Scientist: The target is a DUF6171 family protein from Paenibacillus, and I have two sequences to start from.
Target: MKISEAKIALLVEMASRSRPAVEDAEYERRVSICADCPGLQYGKTCRYCGCLVQVRAKLVESTCPFPYEPRWT
Starting nanobody, numbered straight along the chain: EVQLLESGGGLVQPGGSLRLSCAASGRAVSEMFMAWFRQAPGKERELVSEILTPTTIEYADSVKGRFTISRDNSKNTLYLQMNSLKPEDTAVYYCNAEELKGTHLEEYWGQGTLVTVSS

The two are predicted to dock like this:
Amino acid sequence: MKISEAKIALLVEMASRSRPAVEDAEYERRVSICADCPGLQYGKTCRYCGCLVQVRAKLVESTCPFPYEPRWT
Amino acid sequence: EVQLLESGGGLVQPGGSLRLSCAASGRAVSEMFMAWFRQAPGKERELVSEILTPTTIEYADSVKGRFTISRDNSKNTLYLQMNSLKPEDTAVYYCNAEELKGTHLEEYWGQGTLVTVSS
Repeated sequence: MKISEAKIALLVEMASRSRPAVEDAEYERRVSICADCPGLQYGKTCRYCGCLVQVRAKLVESTCPFPYEPRWT
Repeated sequence: EVQLLESGGGLVQPGGSLRLSCAASGRAVSEMFMAWFRQAPGKERELVSEILTPTTIEYADSVKGRFTISRDNSKNTLYLQMNSLKPEDTAVYYCNAEELKGTHLEEYWGQGTLVTVSS
């Protein structure tokens, strides 16, 4: 309960200001894969990196940290 | 290294007021998400108020209209003005700061300051 949706949106915006962001279609694709992932905690964080999935998914430079084989690239 | 030091807690009668302070060091309060949490005996820690942007502030429903969060950037200090205090406000109050590092949210806590509202 520590992170509201409004706060997540602000964090995504902050990250995309300073680093290249993917287009909306790719962002939605990545987020939908995370939504079905067994590593998703509290609807917000990935257990494999401790990251906010929406922030990580927004960045061009990111890859999925799923063990052995990324679920998206 | 970010450090947070709370002060201003104490014993107060119902209907009274207190102002809590959180002196920050190691990073400007204007560059972090600053918040107050509280934990009453036997309860989970709960968000009291958070500054999300200079113009967006959130309050727990139970404190709206009675508590005001603010910050003074020149003193690098976060405040919580608590008015119309009730026994239900009795708790340890914690200063909280968060900053985005990469894709991870780093979190810092103070030691807490006790507020007791009792007749």
Both the structures and the binding outcomes we discuss are computed; nobody has measured them.

Scientist: Begin with Glu99Thr, in the nanobody's CDR3. Glu99 has no steady contact with the target. Does the mutation strengthen or weaken the predicted complex?

Colleague: It strengthens it, by prediction, so Glu99Thr goes into the baseline. The contacts don't say why. Thr99 doesn't steadily touch the target either, and two contacts elsewhere drop out: binder Glu50 against target Lys7, and binder Leu100 against target Ala15. The mutation removes a negative charge, but I can't tie that to anything visible at the interface.

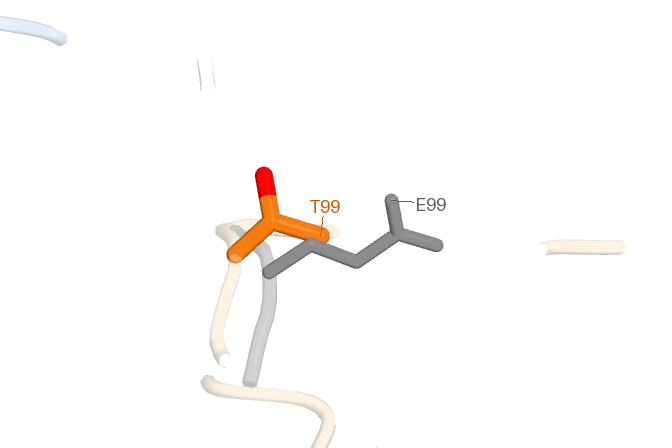
Glu99Thr in close-up, with the old side chain in gray and the new one in orange; target residues would be blue, but none is close enough to be drawn. These views use one predicted model apiece and draw its polar contacts as dashes; the discussion ignores those that don't recur across predictions.

Scientist: Next is Pro54Asp, in CDR2. Pro54 has no steady contact with the target. If you tried this mutation, what outcome for binding would you anticipate?

Colleague: Essentially no change is predicted, so the baseline stays as it is. Asp54 makes no steady target contact either. That fits a position that seems to sit outside the working interface, where even a swap from a rigid, nonpolar residue to a charged one has little to act on.

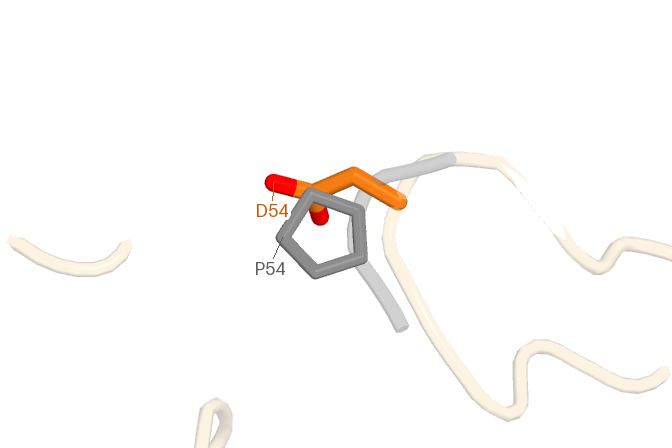
Pro54Asp in close-up, with no target residue close enough to be drawn.

Scientist: Now Glu98Tyr in CDR3. Glu98 forms a salt bridge with the target's Lys7, negative against positive. Does the mutation disrupt the modelled association?

Colleague: Yes, the prediction is that association is disrupted, and the mutant is set aside. Oddly, Tyr98 looks busy: it lies against target Met1, Ile3 and Lys7 and hydrogen-bonds to Lys7. But binder Phe33 loses its contact with Lys7, and binder Leu105 loses target Leu11. My inference is that the bulky ring takes up room its neighbours were using.

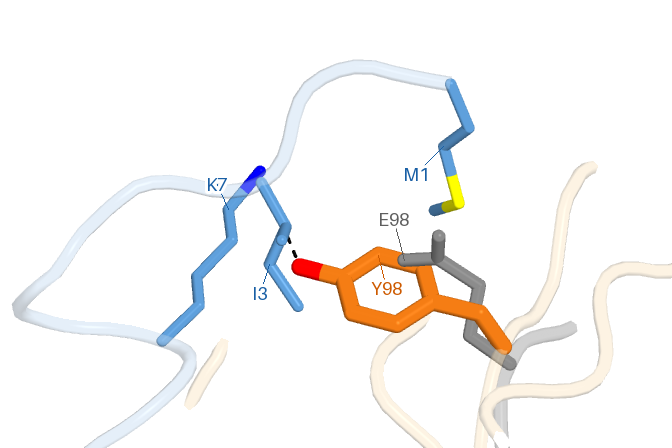
Glu98Tyr in close-up, with target residues Met1, Ile3 and Lys7 drawn.

Scientist: Same position, much smaller residue: Glu98Ser. It gives up the same salt bridge to Lys7. Which direction does the predicted affinity move?

Colleague: Upward, so Glu98Ser joins Glu99Thr in the baseline. Ser98 keeps a hydrogen bond to target Lys7 without the full charge. Around it, binder Phe37 now touches target Met1, Glu50 rests against Lys7 again, and binder Leu52 reaches target Ala6. The likely reading is that a small polar residue leaves room for those neighbours. It also suggests that losing the salt bridge wasn't what hurt the tyrosine mutant.

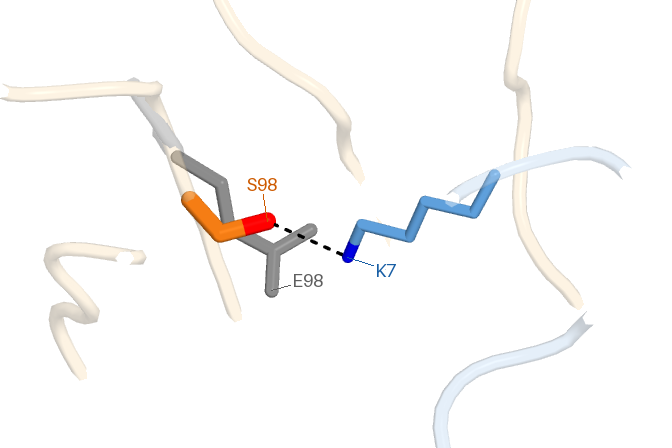
Glu98Ser in close-up, with target residue Lys7 drawn.

Scientist: Gly102Asp, further along CDR3. Gly102 has no side chain to offer, but its backbone hydrogen-bonds to the target's Arg19. Would you be able to tell me whether the mutation damages the interface?

Colleague: It likely doesn't; predicted binding holds at about the same level, and the baseline is unchanged. Asp102 keeps the backbone hydrogen bond and adds a salt bridge with Arg19. You might expect a bonus from that. One plausible reason there isn't one is that both charged groups must give up water to pair, which can cancel the gain.

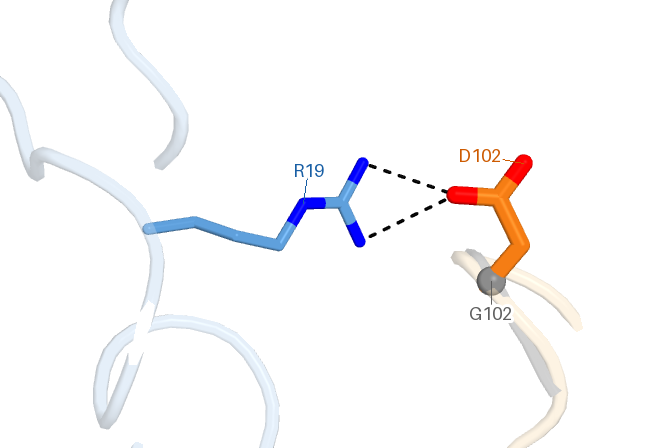
Gly102Asp in close-up, with target residue Arg19 drawn.

Scientist: Then Gly102Ile, which puts a branched, greasy side chain where glycine's backbone holds Arg19. Tell me whether this variant gains or loses predicted affinity.

Colleague: It loses affinity, and the predicted drop is large, so the baseline keeps Gly102. Ile102 lies against Arg19, but the backbone hydrogen bond is gone. Binder Leu52 and Thr53 both lose target Leu10, and binder Leu100 loses target Met14. Probably a bulky nonpolar side chain is a poor partner for a charged arginine and costs the loop its better contacts.

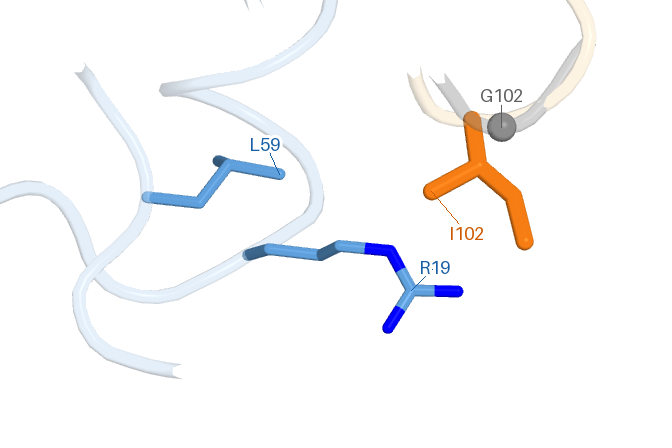
Gly102Ile in close-up, with target residues Arg19 and Leu59 drawn.

Scientist: Gly102Val is one carbon smaller than isoleucine, and it replaces the same glycine with its backbone bond to Arg19. Does it strengthen or weaken the modelled complex?

Colleague: It weakens it, plainly though less severely than isoleucine in these predictions. The baseline doesn't move. Val102 again touches Arg19 without the backbone hydrogen bond. Binder Leu52 loses target Leu10, and Leu100 loses both Met14 and Ala15. The aspartate mutant kept the backbone bond and held level, while these two lost it and fell, so that bond may be what matters here.

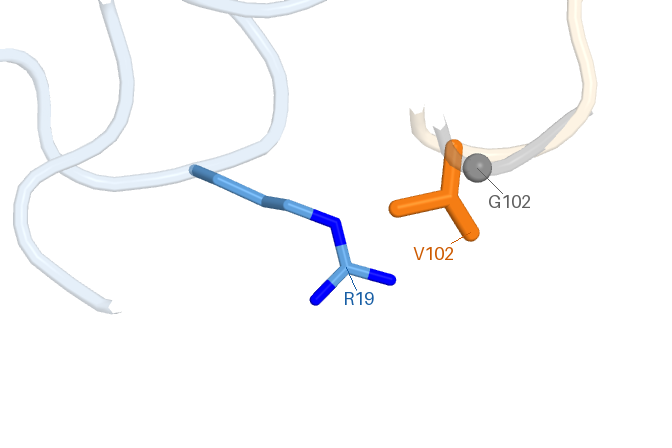
Gly102Val in close-up, with target residue Arg19 drawn.

Scientist: Thr103Ile, next door. Thr103 pairs backbone to backbone with the target's Leu52, and its side chain rests on target Val55 and Arg56. If you tried the mutation, what outcome for binding would you anticipate?

Colleague: A steep decline is predicted, so threonine stays in the baseline. Ile103 still touches Val55 and Arg56 and adds target Cys51. What disappears is the backbone pairing with target Leu52, the Gly102 backbone bond to Arg19, and the contact between binder Leu100 and target Val55. It seems the extra greasy surface doesn't make up for the lost hydrogen bonds.

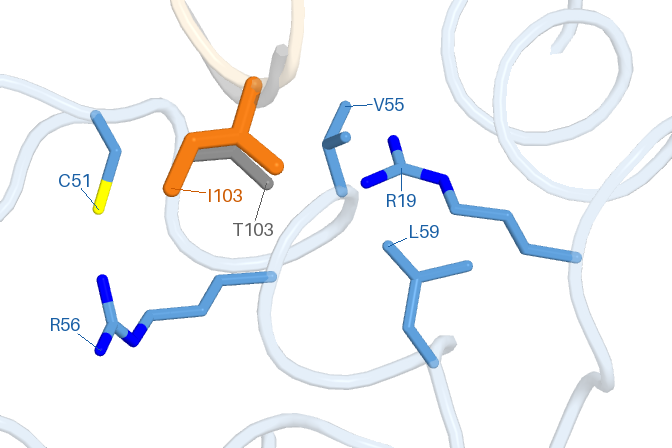
Thr103Ile in close-up, with target residues Arg19, Cys51, Val55, Arg56 and Leu59 drawn.

Scientist: Leu100Met, also in CDR3. Leu100 is buried among target Leu11, Met14, Ala15 and Val55, all nonpolar. Methionine is nonpolar too. Does the swap disrupt the predicted association?

Colleague: Yes, and badly, according to the prediction; the baseline keeps leucine. Met100 holds Leu11 and Val55 and picks up target Leu52, but lets go of Met14 and Ala15. Other contacts go as well: binder Leu52 with target Leu10, Gly102 with Arg19, and Leu105 with Leu11. Methionine is just as greasy but longer and unbranched, so shape is the likelier problem here than polarity.

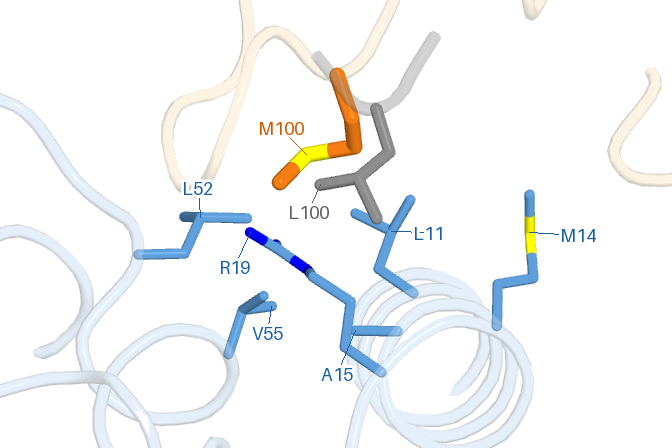
Leu100Met in close-up, with target residues Leu11, Met14, Ala15, Arg19, Leu52 and Val55 drawn.

Scientist: Over to CDR2, with Glu50Met. Glu50 both rests on target Lys7 and forms a salt bridge with it. Which direction does the predicted affinity move?

Colleague: Downward, by a large margin, so Glu50 remains in the baseline. Met50 still lies along Lys7, but being neutral it can't form the salt bridge. Binder Phe37 also loses target Met1. The simplest inference is that contact alone doesn't replace a negative charge facing this lysine.

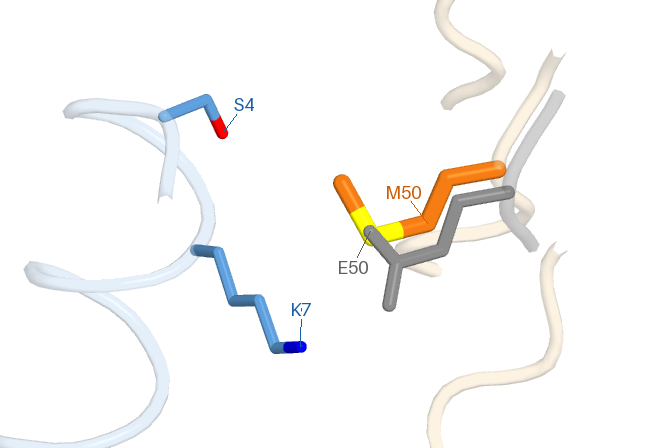
Glu50Met in close-up, with target residues Ser4 and Lys7 drawn.

Scientist: Phe33Leu, in CDR1. Phe33 spreads over target Lys7, Leu10, Leu11 and Met14. Would you be able to tell me whether a smaller nonpolar residue damages the interface?

Colleague: It likely does; predicted binding suffers, and the baseline keeps phenylalanine. Leu33 reaches only Lys7 and Leu11. Losses also turn up nearby: Glu50 no longer rests on Lys7, binder Glu58 drops its hydrogen bond to target Ser4, and Leu100 loses Met14. Leucine is greasy enough, but it probably lacks the size to cover this patch of helix.

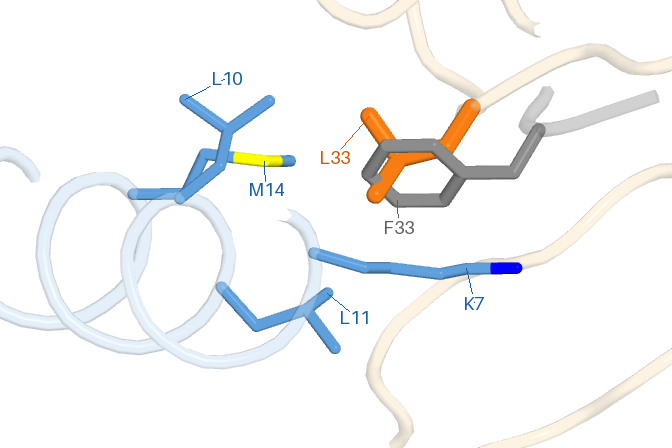
Phe33Leu in close-up, with target residues Lys7, Leu10, Leu11 and Met14 drawn.

Scientist: Glu58Ser, at the far end of CDR2. Glu58 hydrogen-bonds to the target's Ser4. Tell me whether this variant gains or loses predicted affinity.

Colleague: Neither; it comes out about level, and the baseline stands. Ser58 has no steady target contact. Glu50 takes up a hydrogen bond to Ser4 instead, but gives up its packing and salt bridge with Lys7. From those losses I'd have expected a decline, so the contacts don't really explain the result. At least the Glu58 bond doesn't look essential.

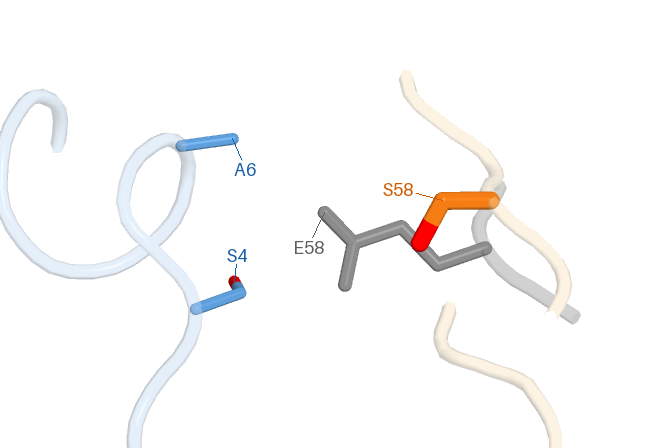
Glu58Ser in close-up, with target residues Ser4 and Ala6 drawn.

Scientist: Leu105Phe, late in CDR3. Leu105 sits against target Ile3, Lys7 and Leu11. Does the larger aromatic ring strengthen or weaken the modelled complex?

Colleague: It weakens it, by prediction, so leucine stays in the baseline. Phe105 actually touches more of the target, adding Met1 and Leu52 to the original three. But binder Phe37 loses Met1, binder Leu52 loses Ala6, and Glu58 loses Ser4. The ring is probably too big to fit without disturbing its surroundings.

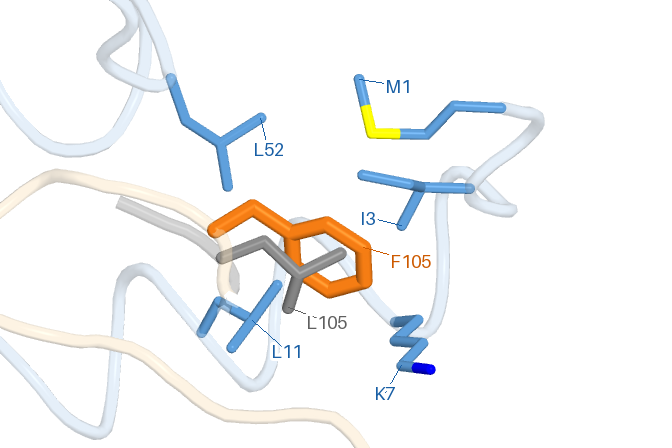
Leu105Phe in close-up, with target residues Met1, Ile3, Lys7, Leu11 and Leu52 drawn.

Scientist: Met32Tyr, in CDR1, right beside Phe33. Met32 has no steady contact with the target. If you tried it, what outcome for binding would you anticipate?

Colleague: An improvement is predicted, so the baseline now carries Glu99Thr, Glu98Ser and Met32Tyr. Tyr32 doesn't steadily touch the target either, and no other contact changes. Any benefit would have to be indirect, perhaps through the binder's own loops, but the contacts don't show one.

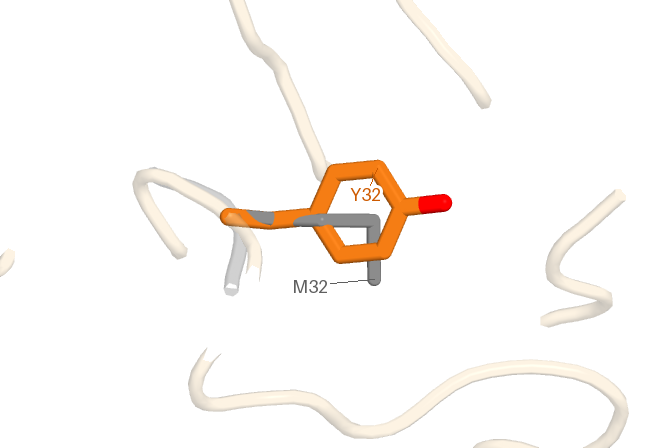
Met32Tyr in close-up, with no target residue close enough to be drawn.

Scientist: Back to position 98, with Ser98Trp. Ser98 hydrogen-bonds to target Lys7. Does the mutation disrupt the predicted association?

Colleague: Yes, severely by prediction, and the baseline keeps serine. Trp98 covers target Lys7, Leu10 and Leu11, and binder Glu107 gains Met1. In exchange, Phe33 loses Lys7 and Leu11, and Glu50 no longer rests on Lys7. As with tyrosine here, a large ring seems to compete with Phe33 for the same surface.

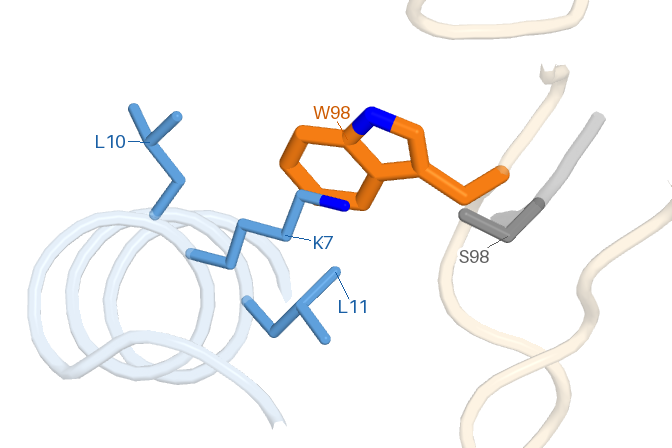
Ser98Trp in close-up, with target residues Lys7, Leu10 and Leu11 drawn.

Scientist: Leu100Trp, then. It replaces the leucine held among Leu11, Met14, Ala15 and Val55 of the target. Which direction does the predicted affinity move?

Colleague: Far downward, so Leu100 stays in the baseline. The model can't place this mutant reliably, so there are no new contacts worth reading. A plausible inference is that tryptophan is simply too large for the space leucine fills.

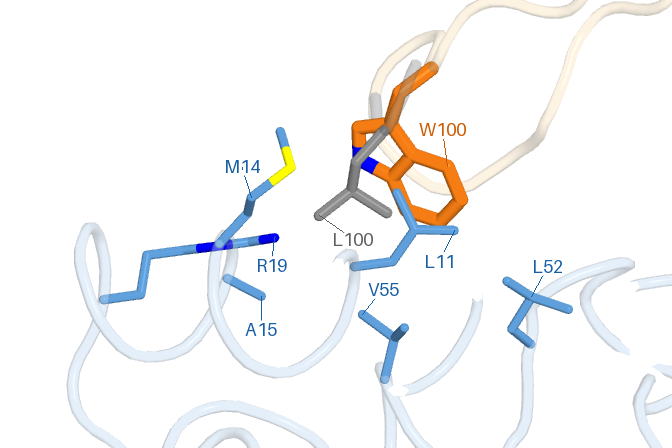
Leu100Trp in close-up, with target residues Leu11, Met14, Ala15, Arg19, Leu52 and Val55 drawn.

Scientist: Thr53Ile, in CDR2. Thr53 touches target Leu10. Would you be able to tell me whether making it greasier damages the interface?

Colleague: It likely doesn't; predicted binding is about the same, and the baseline is unchanged. Ile53 touches Leu10 just as threonine did. With no new partner gained, the added nonpolar surface probably has little to work with.

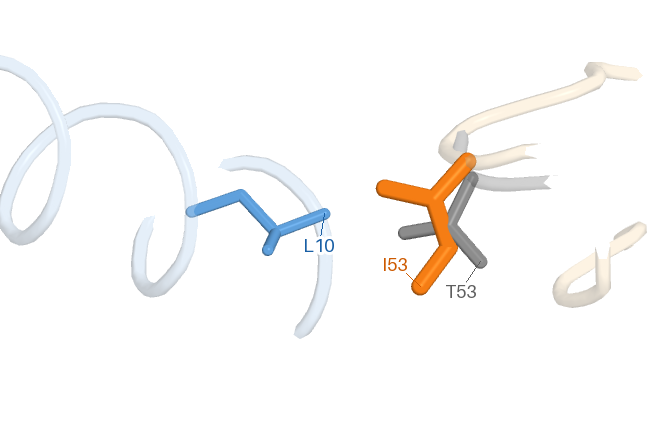
Thr53Ile in close-up, with target residue Leu10 drawn.

Scientist: Try Leu105Phe again, now that Tyr32 is in the baseline. Leu105 currently rests on target Ile3 and Leu11. Does this variant gain or lose predicted affinity?

Colleague: It loses affinity, and this time the predicted loss is large. The baseline keeps leucine. Phe105 gains Lys7 and Leu52 on the target, while binder Leu52 loses Ala6 and Leu100 loses Met14. The same explanation likely holds: the ring adds contacts of its own at its neighbours' expense.

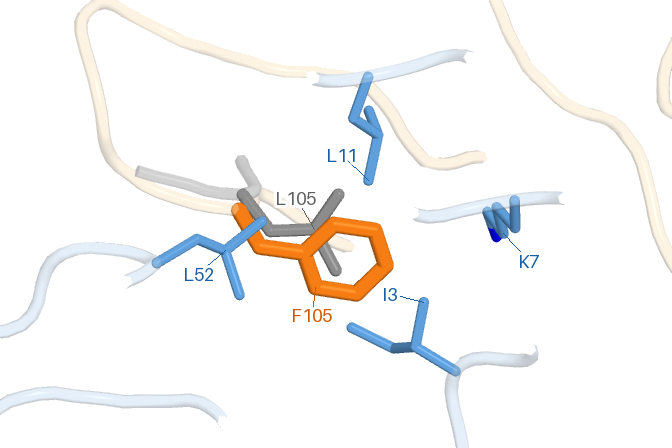
Leu105Phe in close-up, with target residues Ile3, Lys7, Leu11 and Leu52 drawn.

Scientist: So which design is the overall best, and how does it compare with the start?

Colleague: It's the current baseline, the starting nanobody with Met32Tyr, Glu98Ser and Glu99Thr. It is predicted to bind far better than the start, and its modelled interface is confident.
Final nanobody: EVQLLESGGGLVQPGGSLRLSCAASGRAVSEYFMAWFRQAPGKERELVSEILTPTTIEYADSVKGRFTISRDNSKNTLYLQMNSLKPEDTAVYYCNASTLKGTHLEEYWGQGTLVTVSS

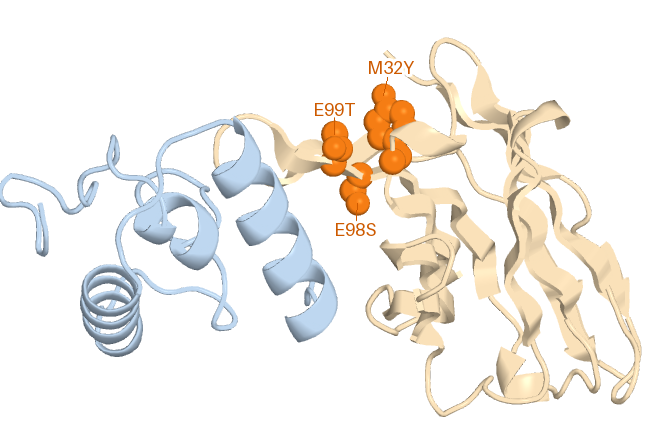
The whole final complex, with the target in pale blue, the binder in pale orange and the side chains that differ from the start as orange spheres.

Scientist: What does this target want from a binder, then?

Colleague: The predictions favor a greasy core with a few well-placed polar contacts. Position 33 wants a large aromatic: phenylalanine covers Lys7, Leu10, Leu11 and Met14 of the target, and leucine falls short. Position 100 wants leucine itself among Leu11, Met14, Ala15 and Val55, since methionine and tryptophan both fare far worse. Position 105 also favors leucine over phenylalanine.

Scientist: And the polar contacts?

Colleague: Keep a negative charge at position 50, facing target Lys7. Methionine there is costly, though the Glu58Ser result leaves some doubt about how much the salt bridge itself contributes. At 98, small and polar beats both the original glutamate and the big aromatics. Keep threonine at 103, where backbone pairing with target Leu52 goes along with side-chain contact. At 102, glycine or aspartate preserves the backbone bond to Arg19, while valine and isoleucine lose it.

Scientist: What should a designer avoid?

Colleague: Judging a mutation by its own contacts alone. Several bulky residues touch more of the target yet are predicted to bind worse, as their neighbours lose hold. Positions 53, 54 and 58 tolerate the one change tried at each. The gains at 32 and 99 come without target contacts, so take them as predictions still lacking an explanation.